# Fitting a minibinder to a DUF3024 protein

How does a small helical protein cover exposed aromatic rings while satisfying the polar groups between them? Burying a ring is generally favorable, but burying a charge or a backbone carbonyl without a partner has a cost. That is the problem at this site on the DUF3024 domain-containing protein from Xanthomonadaceae. Every structure and outcome here is computed, with nothing measured in a laboratory.

Target: MIDSEELHATLRKALEDTSQVFTGHVQDADAYIAQGKDHLLAHVLDPPVLAVAVPNDHARSCKVTIDRLEGYALANSESYWLLYCPEDRLFWLAWGSDPLNLSLSGFSGTDALEVWLC

Starting binder, 75 residues: GKSAEEVVQLLVEMYENGAGIEDFVEALVEYAKDYDEAEEIARGFLKEIIDNEEEVRAFKRKIQKNVYYEMKAQQ

Here is the predicted structure of the unmutated complex.
Amino acid sequence: MIDSEELHATLRKALEDTSQVFTGHVQDADAYIAQGKDHLLAHVLDPPVLAVAVPNDHARSCKVTIDRLEGYALANSESYWLLYCPEDRLFWLAWGSDPLNLSLSGFSGTDALEVWLC
Amino acid sequence: GKSAEEVVQLLVEMYENGAGIEDFVEALVEYAKDYDEAEEIARGFLKEIIDNEEEVRAFKRKIQKNVYYEMKAQQ
């Protein structure tokens, strides 16, 4: 079990490097990143909760190699969730209403904001 | 060449045959006139295979990122 302080610290450290966030589609990259961080931080779960997710049908297009994610939900906005998987040390985007029964669509990475914004 | 709608249907057929994201990106780079048309085609394709609008937006962004860098590399 990873405690809440360690999980929040992992997220904070990941937010120090947003270099993977795609900004080619926006006019003001700095504003886009700042607004994205504000949105993510406004939806952080305190405490984080246990999460279980499985790949959906189109996740195969993203070369998902896991059959099942067991980890922690760090943030949630309506039906989408930012997960952290300790086994692979990646953040994942997942979809659903129940953190113990989510769907993965194959979006993961070391840059938490990139994953959150996609 | 192919019209935008013809490329959308090509992508759907590729998806149904088990293609991955690299294959979609390759086709978009080959057939779209520019990044903006590639984005329009990608959105149309994803709406055919994904019901959830937020997931469509997320998947489109991932494709857009790869298409953007591939088109830049060719210039």

The binder's helix 4 lies across the target's W95, F107 and F22, while earlier parts of its chain meet the target helix carrying H58 and S61. Each round makes substitutions in the baseline, the best design so far.

## Helix 4 and its neighboring helices

Round 1. Binder residues E54 and E55 rest against the target's W95, and E55 hydrogen bonds to target N56. What follows from shortening both with E54D/E55D?

Prediction: The pair is expected to hurt badly, and no reliable binding arrangement emerges. Aspartate keeps the charge, so lost reach or its weaker preference for helices may be responsible.

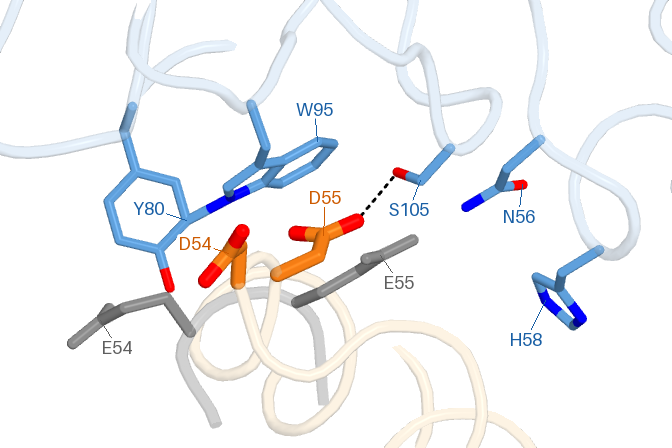
E54D/E55D near target N56, H58, Y80 and W95, with old side chains gray, new ones orange and target residues blue. Each close-up shows one of several predicted models, with close polar atoms joined by dashes; the text goes by what most predictions agree on, which may be fewer bonds.

Round 2. Q9, in binder helix 1, has no consistent contact with the target. What does adding a charge with Q9E do?

Prediction: Predicted binding is essentially unchanged. E9 finds no steady partner either, and the substitution is not kept.

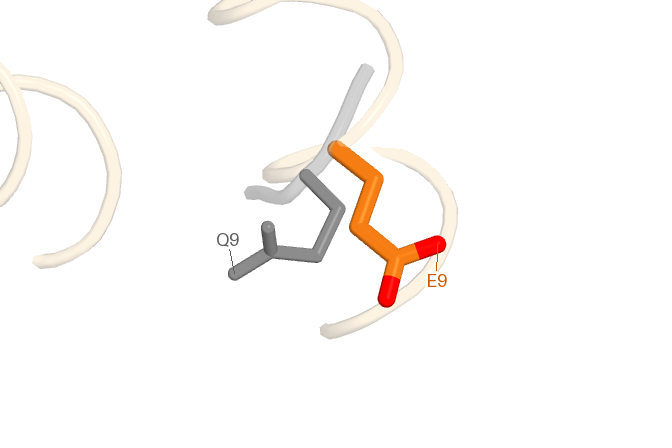
Q9E, with no target residue near enough to draw.

Round 3. The binder's F24 touches target S61, and its A58 nestles among target W95, F107 and C118. How does F24W/A58P fare?

Prediction: Predicted binding is sharply reduced, and the binder's placement becomes uncertain. Proline may disrupt helix 4, although the larger ring at position 24 could also contribute.

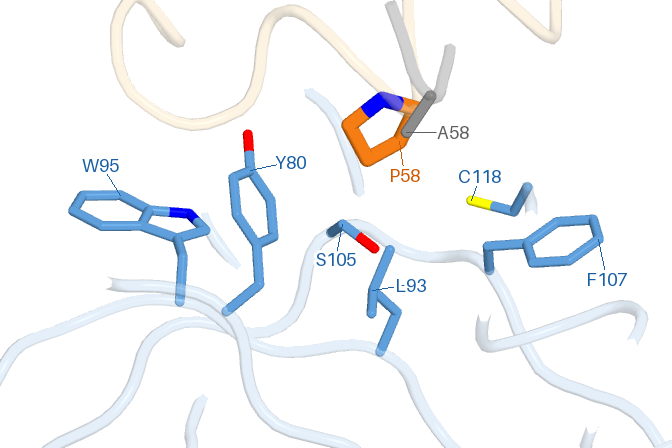
A58P beside target W95, F107 and C118.

Round 4. Binder E22 forms a salt bridge with target K63, while binder F59 lies against target H58, C62 and F107. What comes of E22Q/F59I?

Prediction: This is expected to hurt. Q22 has no steady contact, I59 only grazes target S105, and binder K62 leaves target C62. Losing either the charge pair or the broad aromatic face could explain it.

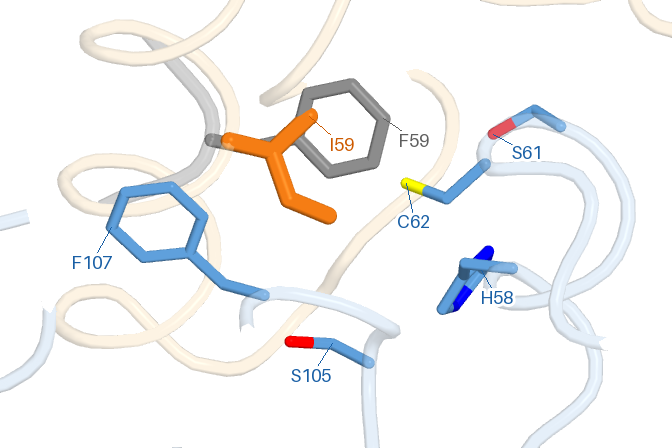
F59I among target H58, C62, S105 and F107.

Round 5. Binder K65 pairs with target E114, hydrogen bonds to the backbone of Q20 and leans on F22. Binder Y68 covers target F22 and G24. What if both change along with K63's partner, in E22R/K65R/Y68L?

Prediction: Predicted binding falls steeply, leaving no dependable model of the complex. R22 may repel target K63, R65 may fit its polar partners poorly, and L68 lacks a ring. These effects cannot be separated here.

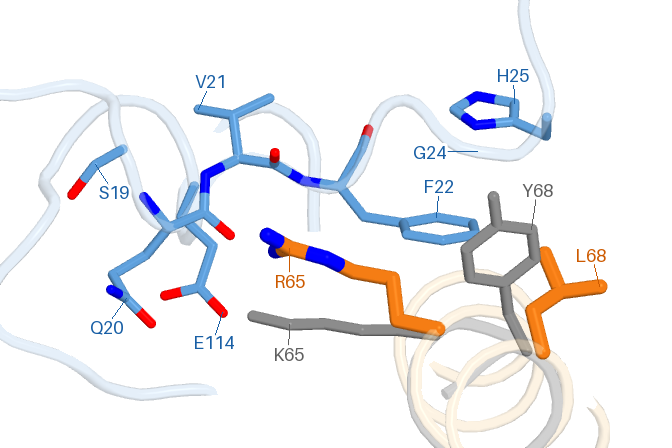
K65R/Y68L laid onto the baseline's pose, near target Q20, F22, G24 and E114.

## Along the target's aromatic surface

Round 6. Return to binder F59 and its target neighbors H58, C62 and F107. What does F59E do alone?

Prediction: It is expected to hurt greatly, and the binder cannot be placed with confidence. A carboxylate would probably shed water here with little in return. As with isoleucine, the ring's packing surface is also gone.

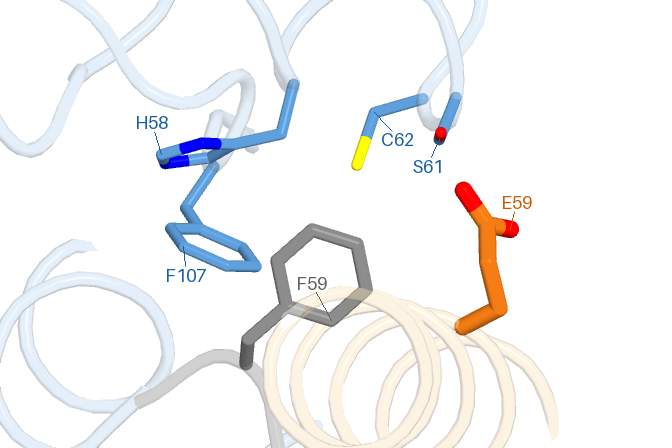
F59E laid onto the baseline's pose, beside target H58, S61, C62 and F107.

Round 7. Binder E55 reaches target N56 and W95. What happens with E55D by itself?

Prediction: Predicted binding is reduced. D55 hydrogen bonds to both residues and touches target H58, but binder A58 and F59 lose target F107, and binder A19 loses its backbone bond to target S61. The shorter side chain may secure its own bonds by pulling the binder out of position.

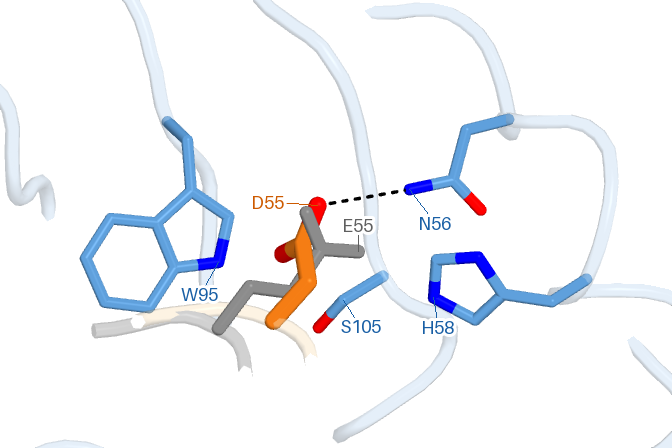
E55D with target N56, H58, W95 and S105.

Round 8. Binder A58 offers just a methyl group to target W95, F107 and C118. How does the larger side chain of A58L compare?

Prediction: Leucine is expected to hurt. It keeps C118 but trades W95 and F107 for target Y80 and L93, and binder A19 again loses its bond to S61. A small residue probably lets the helix sit closer.

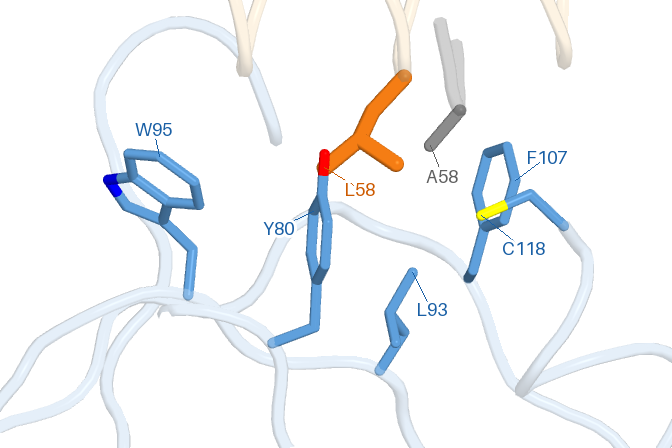
A58L amid target Y80, L93, W95, F107 and C118.

Round 9. Q64, on binder helix 4, only brushes target F22 and H25. What is the effect of Q64M?

Prediction: Predicted binding is improved, and this design replaces the starting one as the baseline. M64 merely skims F22, so the contacts do not explain the gain.

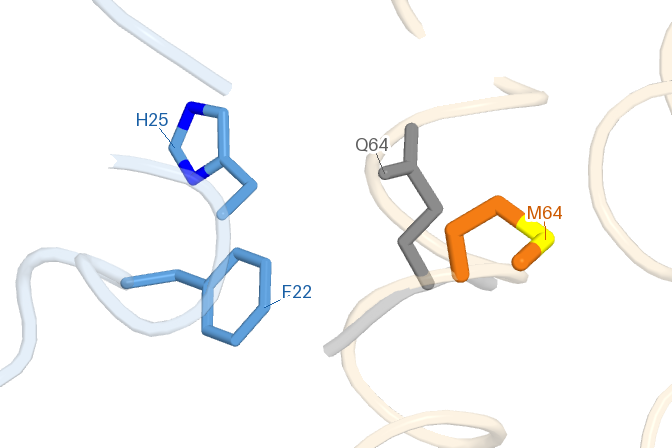
Q64M near target F22 and H25.

## The start of helix 4 and the loop before it

Round 10. In this baseline, binder E54 rests on target Y80, and binder E22 still pairs with target K63. Where does E22D/E54W lead?

Prediction: Predicted binding is greatly reduced, with no trustworthy pose. Aspartate may fall short of K63, or the rigid bulk of tryptophan may fit poorly beside Y80.

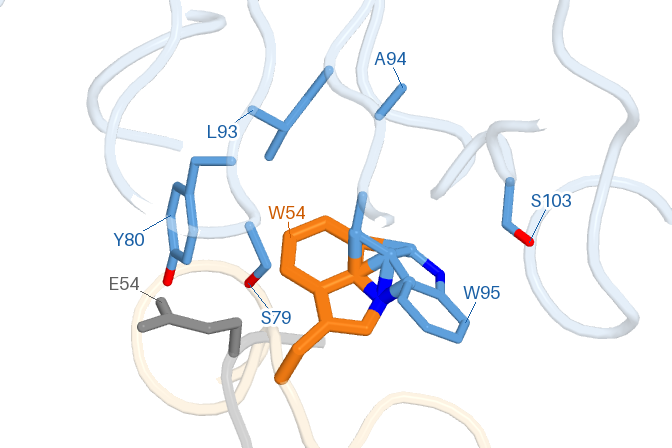
E54W near target S79, Y80, L93 and W95.

Round 11. I50, in a binder loop, lies against target H58. What happens when I50V removes one carbon?

Prediction: The trim is expected to hurt. V50 still touches H58, and binder V56 and R57 gain contacts with target H58 and Y80, respectively. However, binder I21 loses target C62, E55 loses its bond to target S105, and F59 loses target F107. Isoleucine may help set the angle of the whole binder.

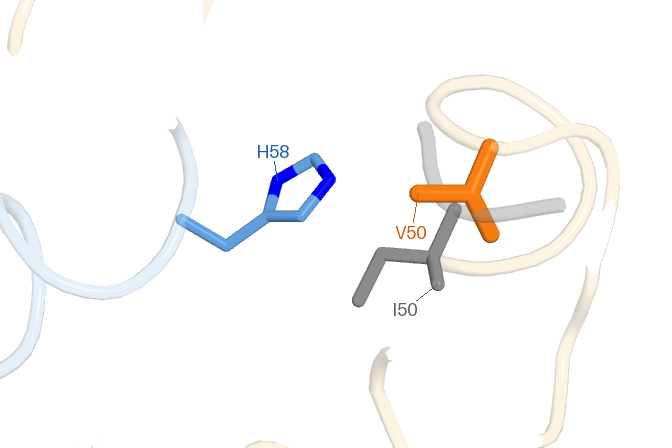
I50V beside target H58.

Round 12. The backbone of binder I49 hydrogen bonds to target H58, beside I50's contact, while binder E54 meets target Y80. What about I49L/I50L/E54M?

Prediction: A large loss of binding is predicted, and no convincing complex forms. The leucines' different branching might reshape the approach to H58, but methionine's share is unknown.

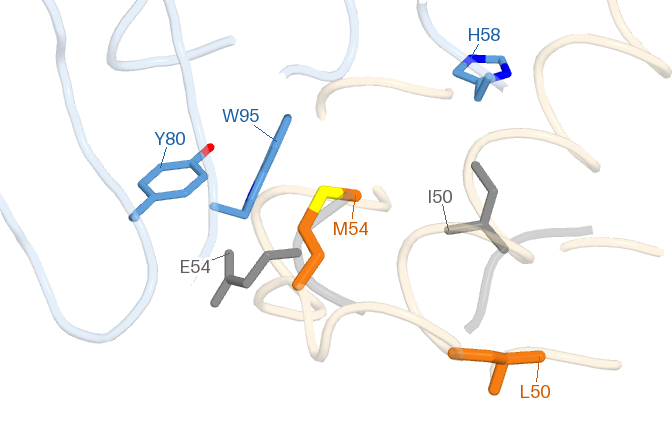
I50L/E54M with target H58, Y80 and W95.

Round 13. E53, early in binder helix 4, has no steady target partner. What does reversing its charge with E53K do?

Prediction: It is expected to hurt severely, leaving the pose unresolved. Direct contacts offer no explanation. One possibility is that the acid stabilizes the start of the helix, where negative charge is generally favorable.

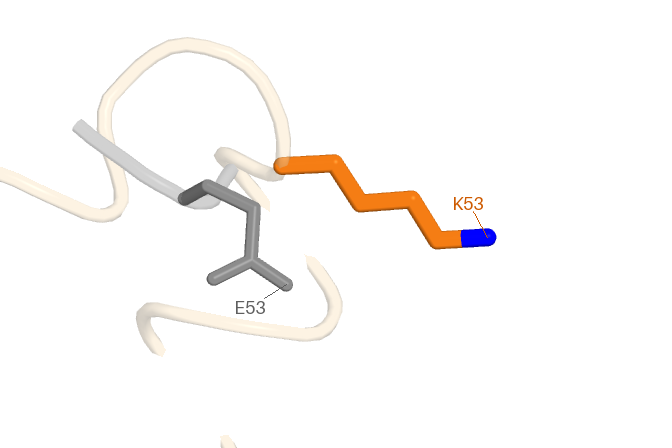
E53K, with no target residue close enough to show.

Round 14. Y31, in binder helix 2, makes no lasting target contact, and binder E54 still touches target Y80. How does Y31N/E54R turn out?

Prediction: The pair is expected to help, and both substitutions join the baseline. R54 lies against target Y80 and W95 and hydrogen bonds to the backbone of W116 and C118, while N31 has no steady partner. Arginine can rest on rings while donating bonds to carbonyls, which makes it a plausible contributor, though it is not tested alone.

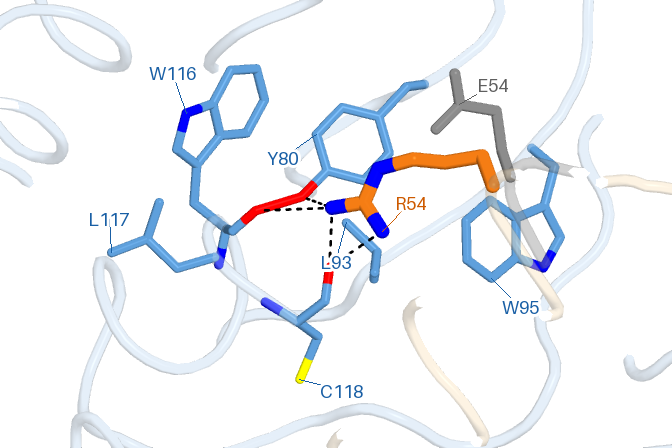
E54R among target Y80, W95, W116 and C118.

## The outer surface and the far end of helix 4

Round 15. Binder Q9 and E16 in helix 1, and K33 in a loop, all lack consistent target contacts. What results from Q9E/E16D/K33E?

Prediction: Predicted binding improves, and all three are carried forward. None of the new residues engages the target steadily. At target H58, binder Y15 gains a hydrogen bond while I49 and E55 lose theirs. The cause may be indirect, and no single substitution can take the credit, although Q9E alone makes little difference in round 2.

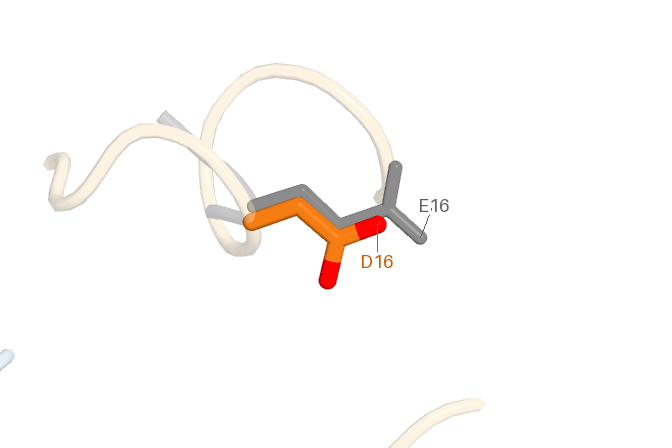
E16D, with no target residue within drawing distance.

Round 16. Binder Y68 spreads its ring over target F22 and G24. What does Y68E do there?

Prediction: Predicted binding is much reduced, so the baseline stands. E68 scarcely reaches F22. New contacts appear, including binder Y35 on F22, but binder Y15 and R54 lose hydrogen bonds to target R60 and C118, respectively. The tyrosine probably holds this end of the helix in place, with consequences across the interface.

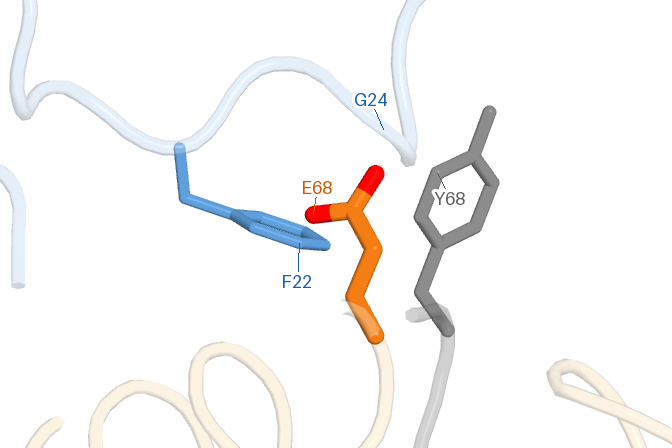
Y68E beside target F22 and G24.

## The whole interface

The best design is the baseline from round 15, carrying Q9E/E16D/Y31N/K33E/E54R/Q64M. Its interface is modelled with confidence, and its predicted binding is greatly improved over the start.

Final binder: GKSAEEVVELLVEMYDNGAGIEDFVEALVENAEDYDEAEEIARGFLKEIIDNEREVRAFKRKIMKNVYYEMKAQQ

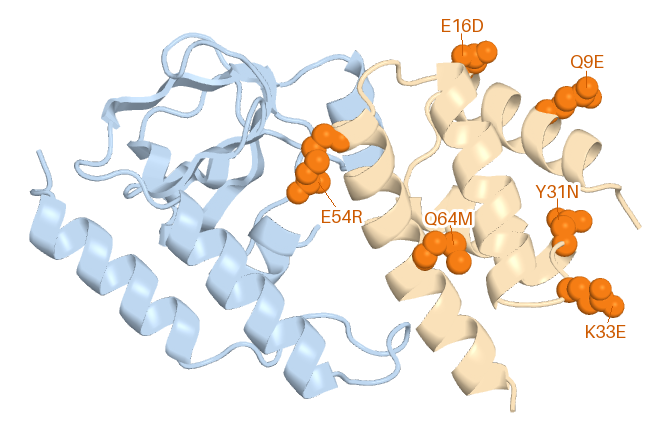
The final complex, with the target pale blue, the binder pale orange and side chains that differ from the start as orange spheres.

So what does this target want from a binder? The predictions favor a helix 4 with a small A58 against target W95 and F107, an aromatic F59 among target H58, C62 and F107, and an aromatic Y68 over target F22. Long polar side chains accompany them: E55 reaches target N56 and S105, and R54, favored together with N31, reaches the backbone at the end of the target's chain. Binder K65 keeps its salt bridge to target E114, though its importance is never isolated.

Beside that helix, the favored design keeps I50 on target H58, while the backbones of binder Y15, A19 and I21 bond to target R60 and S61. The predictions argue against acids in place of the rings at 59 and 68, bulk or probably proline at 58, shorter side chains at 50 and 55, and lysine at 53. They also suggest judging any new contact by what it displaces elsewhere.